# Varying a nanobody against a barstar domain protein

The starting design was a nanobody (VHH) seated against a largely helical face of its target, a barstar (barnase inhibitor) domain-containing protein from Pseudomonadota.

Target sequence: MNRFSVDGKALGDWAKFHDYFAGEFGFPGYYGRNMDAWNDCMSDYCYEHGIVSLRIDDAGALKERNPEIFAALVECSAFINWRATKEGGDPLIVLSYWA

Starting nanobody: EVQLLESGGGEVQPGGSLRLSCAASGFTVSEKIMSWYRQAPGKQREWVSTIMTFGGTLDAESVKGRFTISRDNAKNTLYLQMSSLRAEDTAVYYCATNRISGVVLIGFDVDYWGQGTLVTVKP

Predicted complex (target, then binder):
Amino acid sequence: MNRFSVDGKALGDWAKFHDYFAGEFGFPGYYGRNMDAWNDCMSDYCYEHGIVSLRIDDAGALKERNPEIFAALVECSAFINWRATKEGGDPLIVLSYWA
Amino acid sequence: EVQLLESGGGEVQPGGSLRLSCAASGFTVSEKIMSWYRQAPGKQREWVSTIMTFGGTLDAESVKGRFTISRDNAKNTLYLQMSSLRAEDTAVYYCATNRISGVVLIGFDVDYWGQGTLVTVKP
Repeated sequence: MNRFSVDGKALGDWAKFHDYFAGEFGFPGYYGRNMDAWNDCMSDYCYEHGIVSLRIDDAGALKERNPEIFAALVECSAFINWRATKEGGDPLIVLSYWA
Repeated sequence: EVQLLESGGGEVQPGGSLRLSCAASGFTVSEKIMSWYRQAPGKQREWVSTIMTFGGTLDAESVKGRFTISRDNAKNTLYLQMSSLRAEDTAVYYCATNRISGVVLIGFDVDYWGQGTLVTVKP
């Protein structure tokens, strides 16, 4: 299991969000900086490196500041896990937060 | 109460286009994750496309580049714009709302189904 943590305030706008994930998870230079691309790149990372455990610190501040980004994290993580498990695989992303 | 009513199905030639509509009541379309599914004769219902509450979209590989999911908050309506239609796209298309369930966010279940609208692509 690969463990990551990030301050929710550091994800508070879309530019910072995409910069964090592209840098931290080594997304390719052609990364499209949208959540369809995020789903693909995060799935690829998990299949190559194993399950990702991501803890969002101060997730309440993130949810209050940018509810769209918070929703995107929750919903796209759920979708990635659903795609992996509906075909007999394991969940790929464990998202942890208090909000 | 949540209600979903699909329309816009019909017969079309290969390569043609159709736009499906799903009129929603009992909630605002931007408040829920919404999806299209389809069921061809003799086959299991399969996922087609999803629009998330934040507006991001995801498409099944078989329809990527040909189908576009969208919503109109003023009309409280979900759409599926279908283009470059093929015979294998013939199916009853269902509008649905989704919910996230489970401790580790693994569930992506259908909460409510519409009744379906038939799309027939002629051979």

The nanobody's CDR2 loop gathered around target E75 and reached across to target M35, D36 and N39. CDR3 lay along the target helix bearing V74, A78 and W82, and extended to P91 and L95 beyond it. CDR1 also touched target E75, while framework residue W47 rested against target F79 and W82.

All structures and binding outcomes described here were predicted computationally, not measured. Residues are numbered sequentially along each chain, without an antibody numbering scheme. Every mutation was made in the nanobody, and each step was built on and compared with the template, the best design up to that point.

## Step 1: T53H and T57K

In CDR2, T53 lay against target E75 and hydrogen-bonded to it through both backbone and side chain, while T57 only grazed target D36. With histidine and lysine in their places, the variant scored far below the template and was dropped. It had no reliable pose. Loss of the threonine hydroxyl at 53 may have mattered, but the effects of the mutations could not be separated.

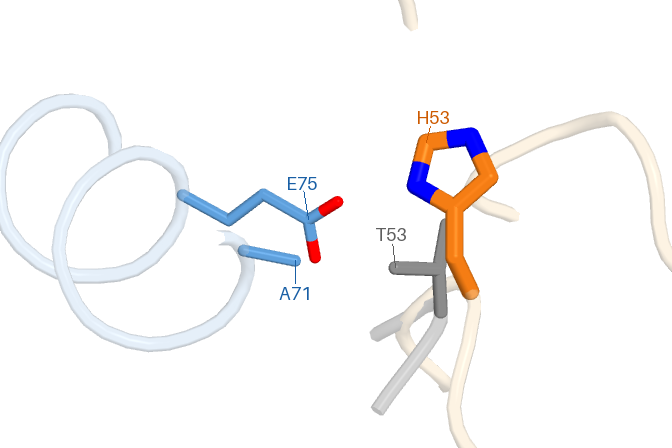
T53H beside target A71 and E75, with the old side chain in gray, the new one in orange and target residues in blue. Throughout, dashed lines are the polar contacts of just the one model drawn; a bond that most other predictions lack is treated as absent in the text.

## Step 2: I100N

Asparagine replaced I100 in CDR3, which had rested on target V74, E75 and A78. The mutation was predicted to weaken binding and was not kept. The new contacts were uncertain, but a polar amide probably suited this mostly nonpolar stretch of helix less well than isoleucine did.

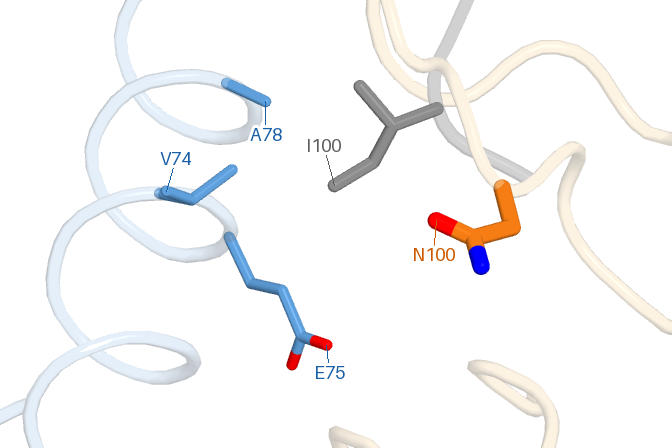
I100N with target V74, E75 and A78.

## Step 3: F54L

The ring of F54 in CDR2 sat among target M35, E68, A71, A72 and C76. The leucine variant was expected to be a weaker binder, so the template stood. It could not be placed with confidence. Leucine is hydrophobic but smaller, and it may have filled the site less completely.

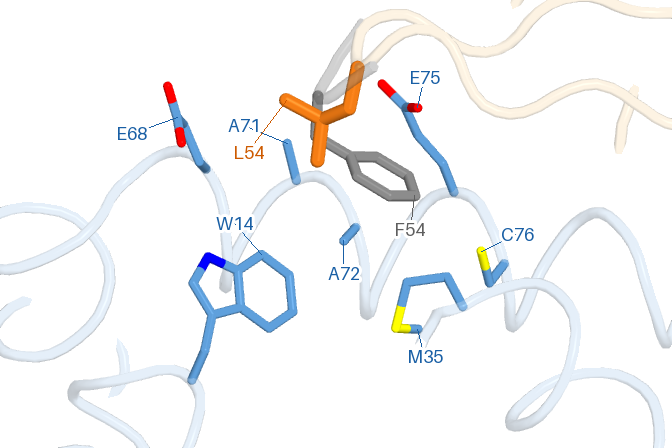
F54L among target residues including M35, A71, A72 and C76.

## Step 4: I100K

Lysine was put in place of I100, the CDR3 contact with target V74, E75 and A78. The modelled interaction got weaker, and isoleucine stayed. No dependable pose emerged. Although lysine could in principle pair with target E75, any such attraction apparently failed to make up for losing a branched, nonpolar side chain.

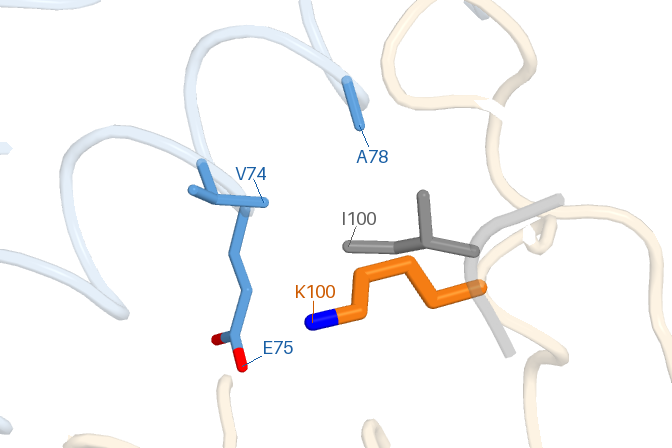
I100K next to target V74, E75 and A78.

## Step 5: I33N

In CDR1, I33 touched target E75. Changing it to asparagine left predicted binding about the same, and the template was retained. N33 still touched E75. Elsewhere, nanobody M52 gained target C76, nanobody L105 traded target V74 and L95 for P91, and nanobody I106 moved from target P91 to A78. The contact at 33 seemed not to require a hydrophobic residue.

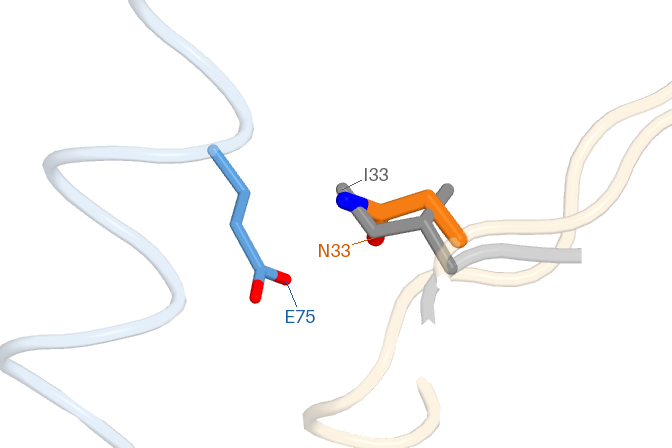
I33N beside target E75.

## Step 6: I33F and I100D

Phenylalanine replaced I33, a neighbor of target E75, and aspartate replaced I100, which met target V74, E75 and A78. Together they were expected to reduce affinity, and neither was kept. The pose was uncertain. Aspartate may have been repelled by target E75, and the result matched the other polar replacements at 100, though a cost from F33 could not be excluded.

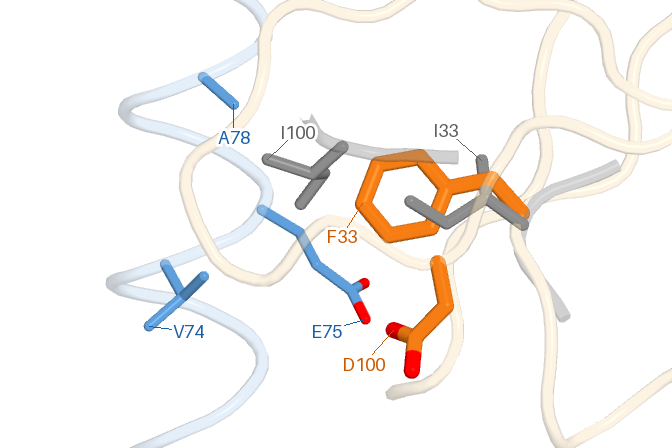
I100D and I33F laid onto the template's pose, with target V74, E75 and A78.

## Step 7: F54L and L58F

Two CDR2 positions exchanged residue types. F54 had occupied the site around target M35, A72 and C76, and L58 had touched target D36, N39 and F79. The variant was expected to be a much weaker binder and was set aside. The drop exceeded that for F54L alone, suggesting that L58F was unhelpful in this combination, but there was no trustworthy pose to show why.

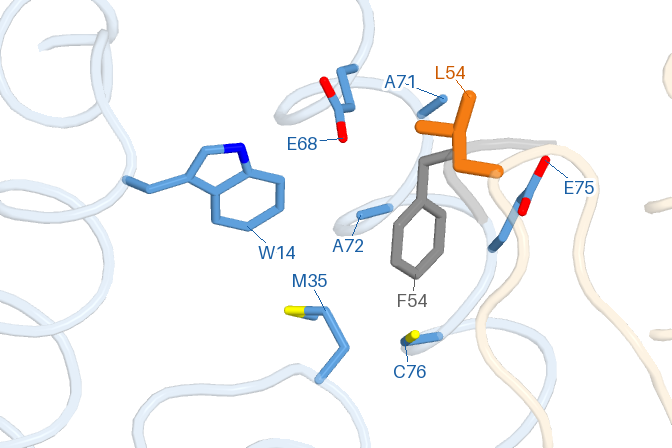
F54L from the paired mutations, near target M35, E68, A72 and C76.

## Step 8: F54K

Lysine took the place of the F54 ring between target M35 and the helix carrying A71 and A72. This was predicted to weaken binding greatly, and the template was unchanged. The new contacts could not be assigned. Placing a charge among nonpolar side chains was probably costly, even with target E68 nearby.

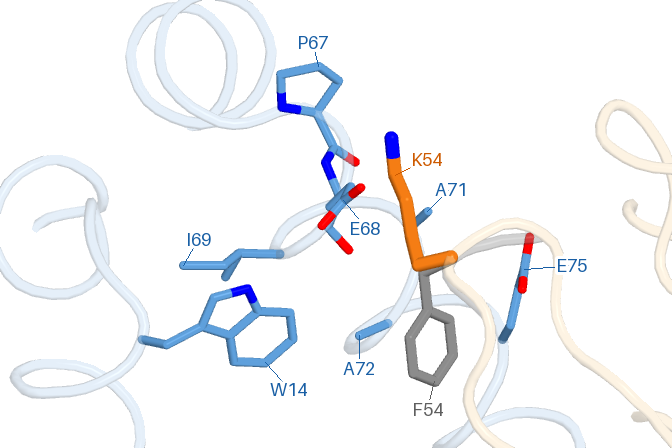
F54K laid onto the template's pose, near target W14, E68, A71, A72 and E75.

## Step 9: F54R

The same ring, in contact with target M35, E68, A71, A72 and C76, was changed to arginine. The variant scored far below the template and was discarded. Its placement was unresolved. Arginine ends in a flat group, but that group is charged and strongly hydrated, which likely made it a poor substitute for a phenyl ring.

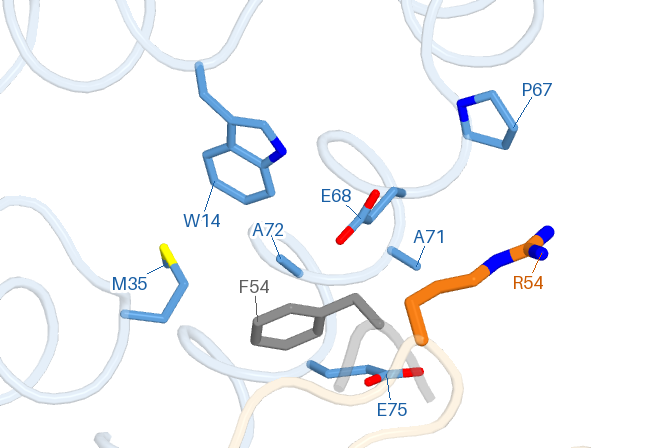
R54 of the F54R variant, with target W14, M35, E68 and E75.

## Step 10: F54N

Small, neutral asparagine replaced F54 in its site beside target M35, A72 and C76. The modelled interaction got much weaker, so phenylalanine remained. Again no pose was reliable. Charge alone could not explain the results at this position: leucine had cost the least, suggesting that the site favored nonpolar bulk.

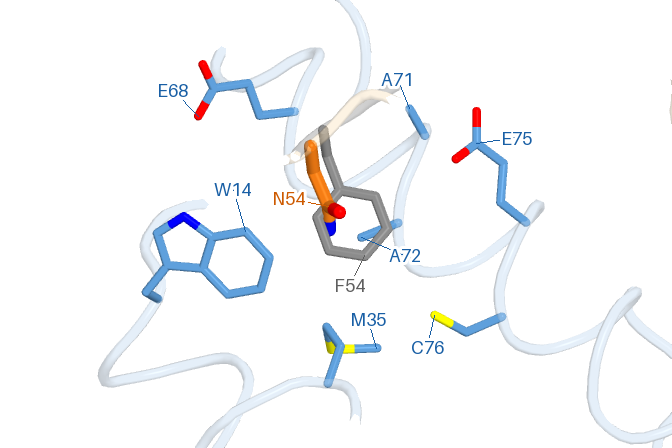
F54N surrounded by target M35, A71, A72 and C76.

## Step 11: T53M

T53, the CDR2 hydrogen-bond partner of target E75, became methionine. The mutation was expected to reduce affinity and was not adopted. Its contacts were uncertain, but methionine has no hydroxyl, so loss of the side-chain hydrogen bond was a plausible cause.

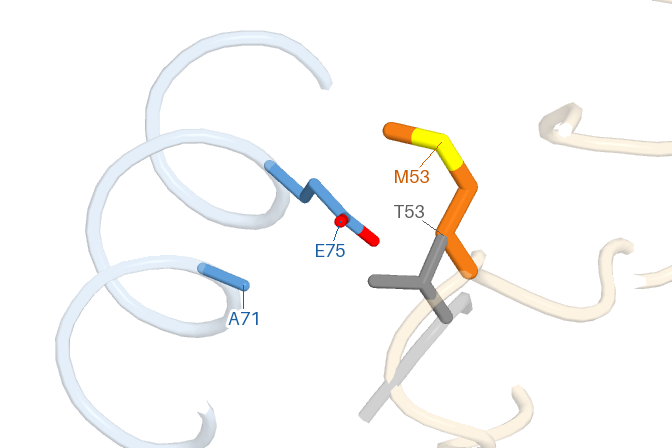
T53M with target A71 and E75.

## Step 12: L58F and L105W

Two leucines became aromatic. L58 in CDR2 had touched target D36, N39 and F79, and L105 in CDR3 had touched target V74, A78 and L95. The variant scored far above the template and replaced it.

F58 kept target N39 and F79 and exchanged D36 for C76, while W105 had no consistent partner in this model. Nanobody F54 lost target E68, and nanobody I106 lost target P91. A ring at 58 may have fitted the nonpolar surface at target C76 and F79 well, but neither mutation was tested alone, and L58F had fared poorly alongside F54L. The gain could be assigned only to the pair.

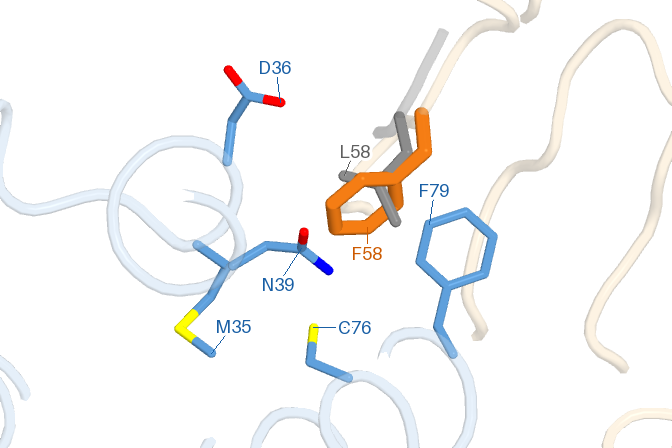
L58F with target M35, D36, N39, C76 and F79.

## Step 13: F108L

F108 in CDR3 lay against target A78, F79 and W82. Substituting leucine was predicted to strengthen binding, and the mutation joined the template. L108 met the same target residues, so the contacts alone did not explain the gain. A smaller hydrophobic side chain may have settled more easily beside the target's rings.

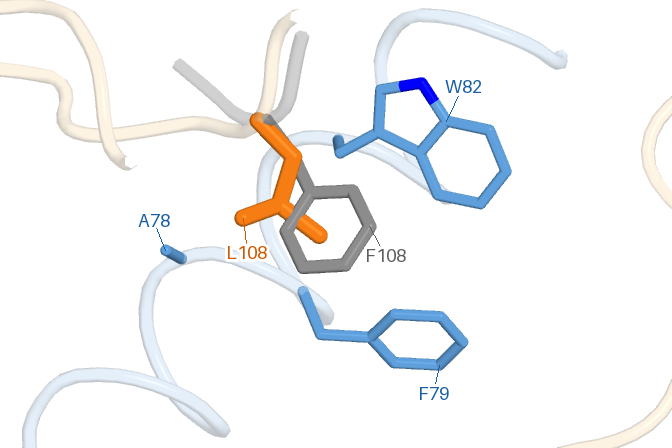
F108L against target A78, F79 and W82.

## Step 14: N98I

N98, near the start of CDR3, made no persistent contact with the target. With isoleucine there, the modelled interaction got stronger, and the mutation was carried forward. I98 had no regular target partner either. Any benefit was presumably indirect, perhaps through support of the loop's shape.

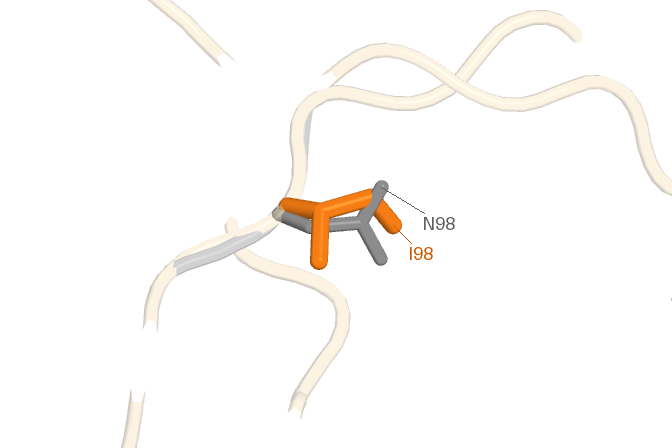
N98I in the nanobody, with no target residue close enough to be drawn.

## Step 15: T53Y

Tyrosine replaced T53, whose backbone and side chain both hydrogen-bonded to target E75. The variant scored below the template and was dropped. Y53 kept the backbone bond and touched target A71, but the side-chain bond disappeared. Nanobody F54 gained a backbone hydrogen bond to target E75, and nanobody W105 reached target L92. As the methionine result had suggested, a hydroxyl close to the backbone seemed best placed to engage E75.

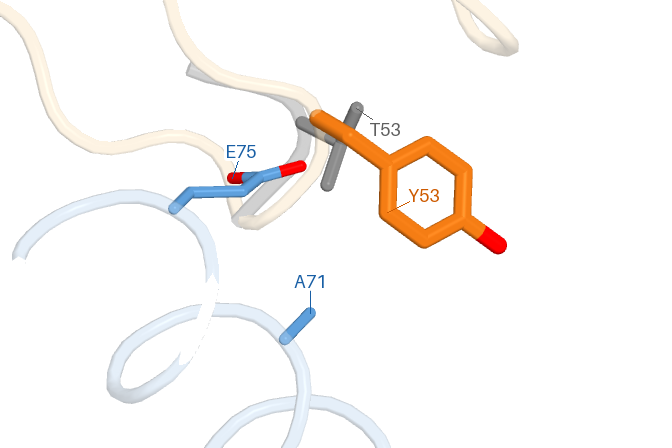
T53Y near target A71 and E75.

## Step 16: L108E

Glutamate was introduced at L108, which had nestled against target A78, F79 and W82. This was expected to reduce affinity sharply, and leucine was retained. E108 held no stable contact with the target. Nanobody W105 left target I51, P91 and I93, its partners in the current template, for the vacated patch. That hydrophobic surface apparently disfavored a carboxylate, and the loop rearranged to cover it.

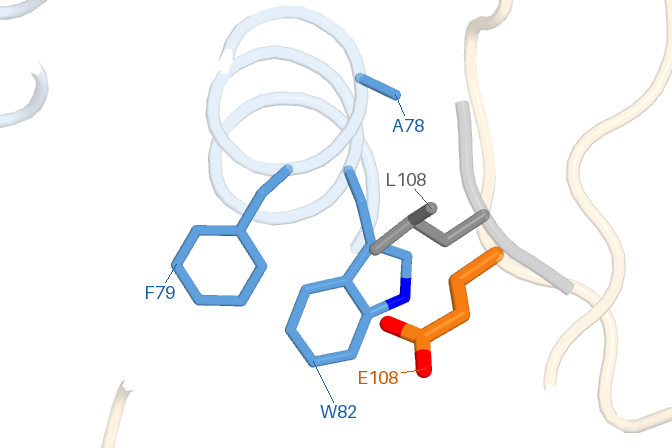
L108E with target A78, F79 and W82.

## Step 17: G107F

G107 in CDR3 only brushed target A78. The phenylalanine variant scored about level with the template and was not carried forward. F107 contacted target N81 and P91, and nanobody W105 gained target L92. These additions brought no clear predicted benefit, possibly because losing glycine's flexibility offset them.

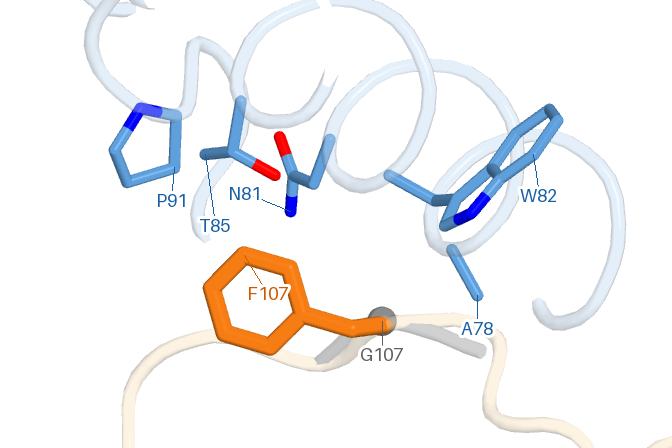
G107F among target A78, N81, W82, T85 and P91.

## Step 18: I106M

I106 in CDR3 touched target A78 and made a backbone hydrogen bond to target N81. Methionine left expected affinity essentially unchanged, so the template stood. M106 preserved those interactions and also reached target V74 and L95. The backbone bond was available to either residue, and the cost of ordering a flexible side chain may have cancelled the extra packing.

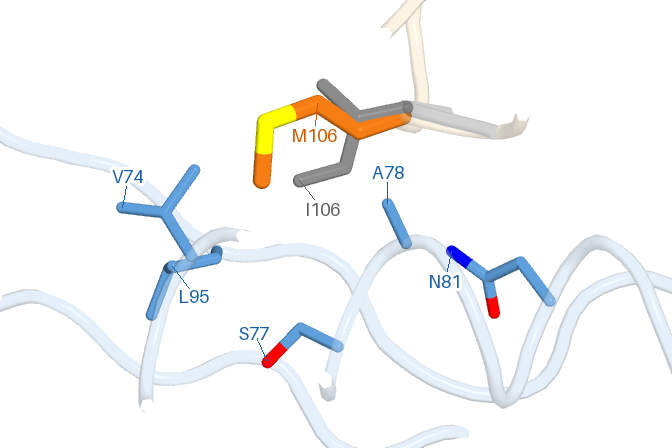
I106M with target V74, S77, A78, N81 and L95.

## The design with L58F, N98I, L105W and F108L

The best design overall was the template formed in step 14. It was expected to be a far stronger binder than the starting nanobody, and its interface was predicted with confidence.

Final nanobody: EVQLLESGGGEVQPGGSLRLSCAASGFTVSEKIMSWYRQAPGKQREWVSTIMTFGGTFDAESVKGRFTISRDNAKNTLYLQMSSLRAEDTAVYYCATIRISGVVWIGLDVDYWGQGTLVTVKP

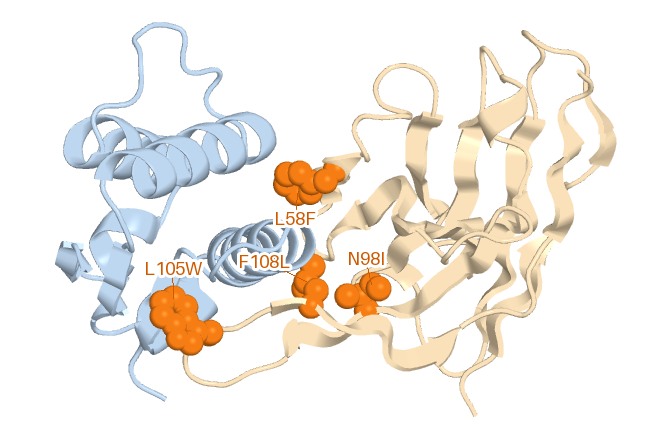
The whole final complex, with the target in pale blue, the nanobody in pale orange and side chains that differ from the start as orange spheres.

## What this target wants from a binder

The predictions favored hydrophobic coverage of the target's helical face, with a well-placed polar contact at E75. In the nanobody, that meant threonine at 53 to hydrogen-bond with target E75, phenylalanine at 54 against target M35, A71, A72 and C76, and isoleucine at 100 against target E75 and A78. At nanobody position 108, leucine was preferred to phenylalanine, sharing target F79 and W82 with framework W47.

Aromatic residues at nanobody positions 58 and 105 were favored as a pair. In the final model, F58 met target N39, C76 and F79, while W105 lay on the target's loop and strand residues I51, P91, I93 and V94. Nanobody I98 helped without a lasting target contact, and positions 33, 106 and 107 tolerated the single mutations tried.

The predictions argued against polar or charged residues at nanobody positions 54 and 100, a smaller side chain at 54, bulky replacements at 53 and a negative charge at 108. Added contacts did not in themselves improve predicted binding, and the fit of each side chain to its patch of target appeared to matter more.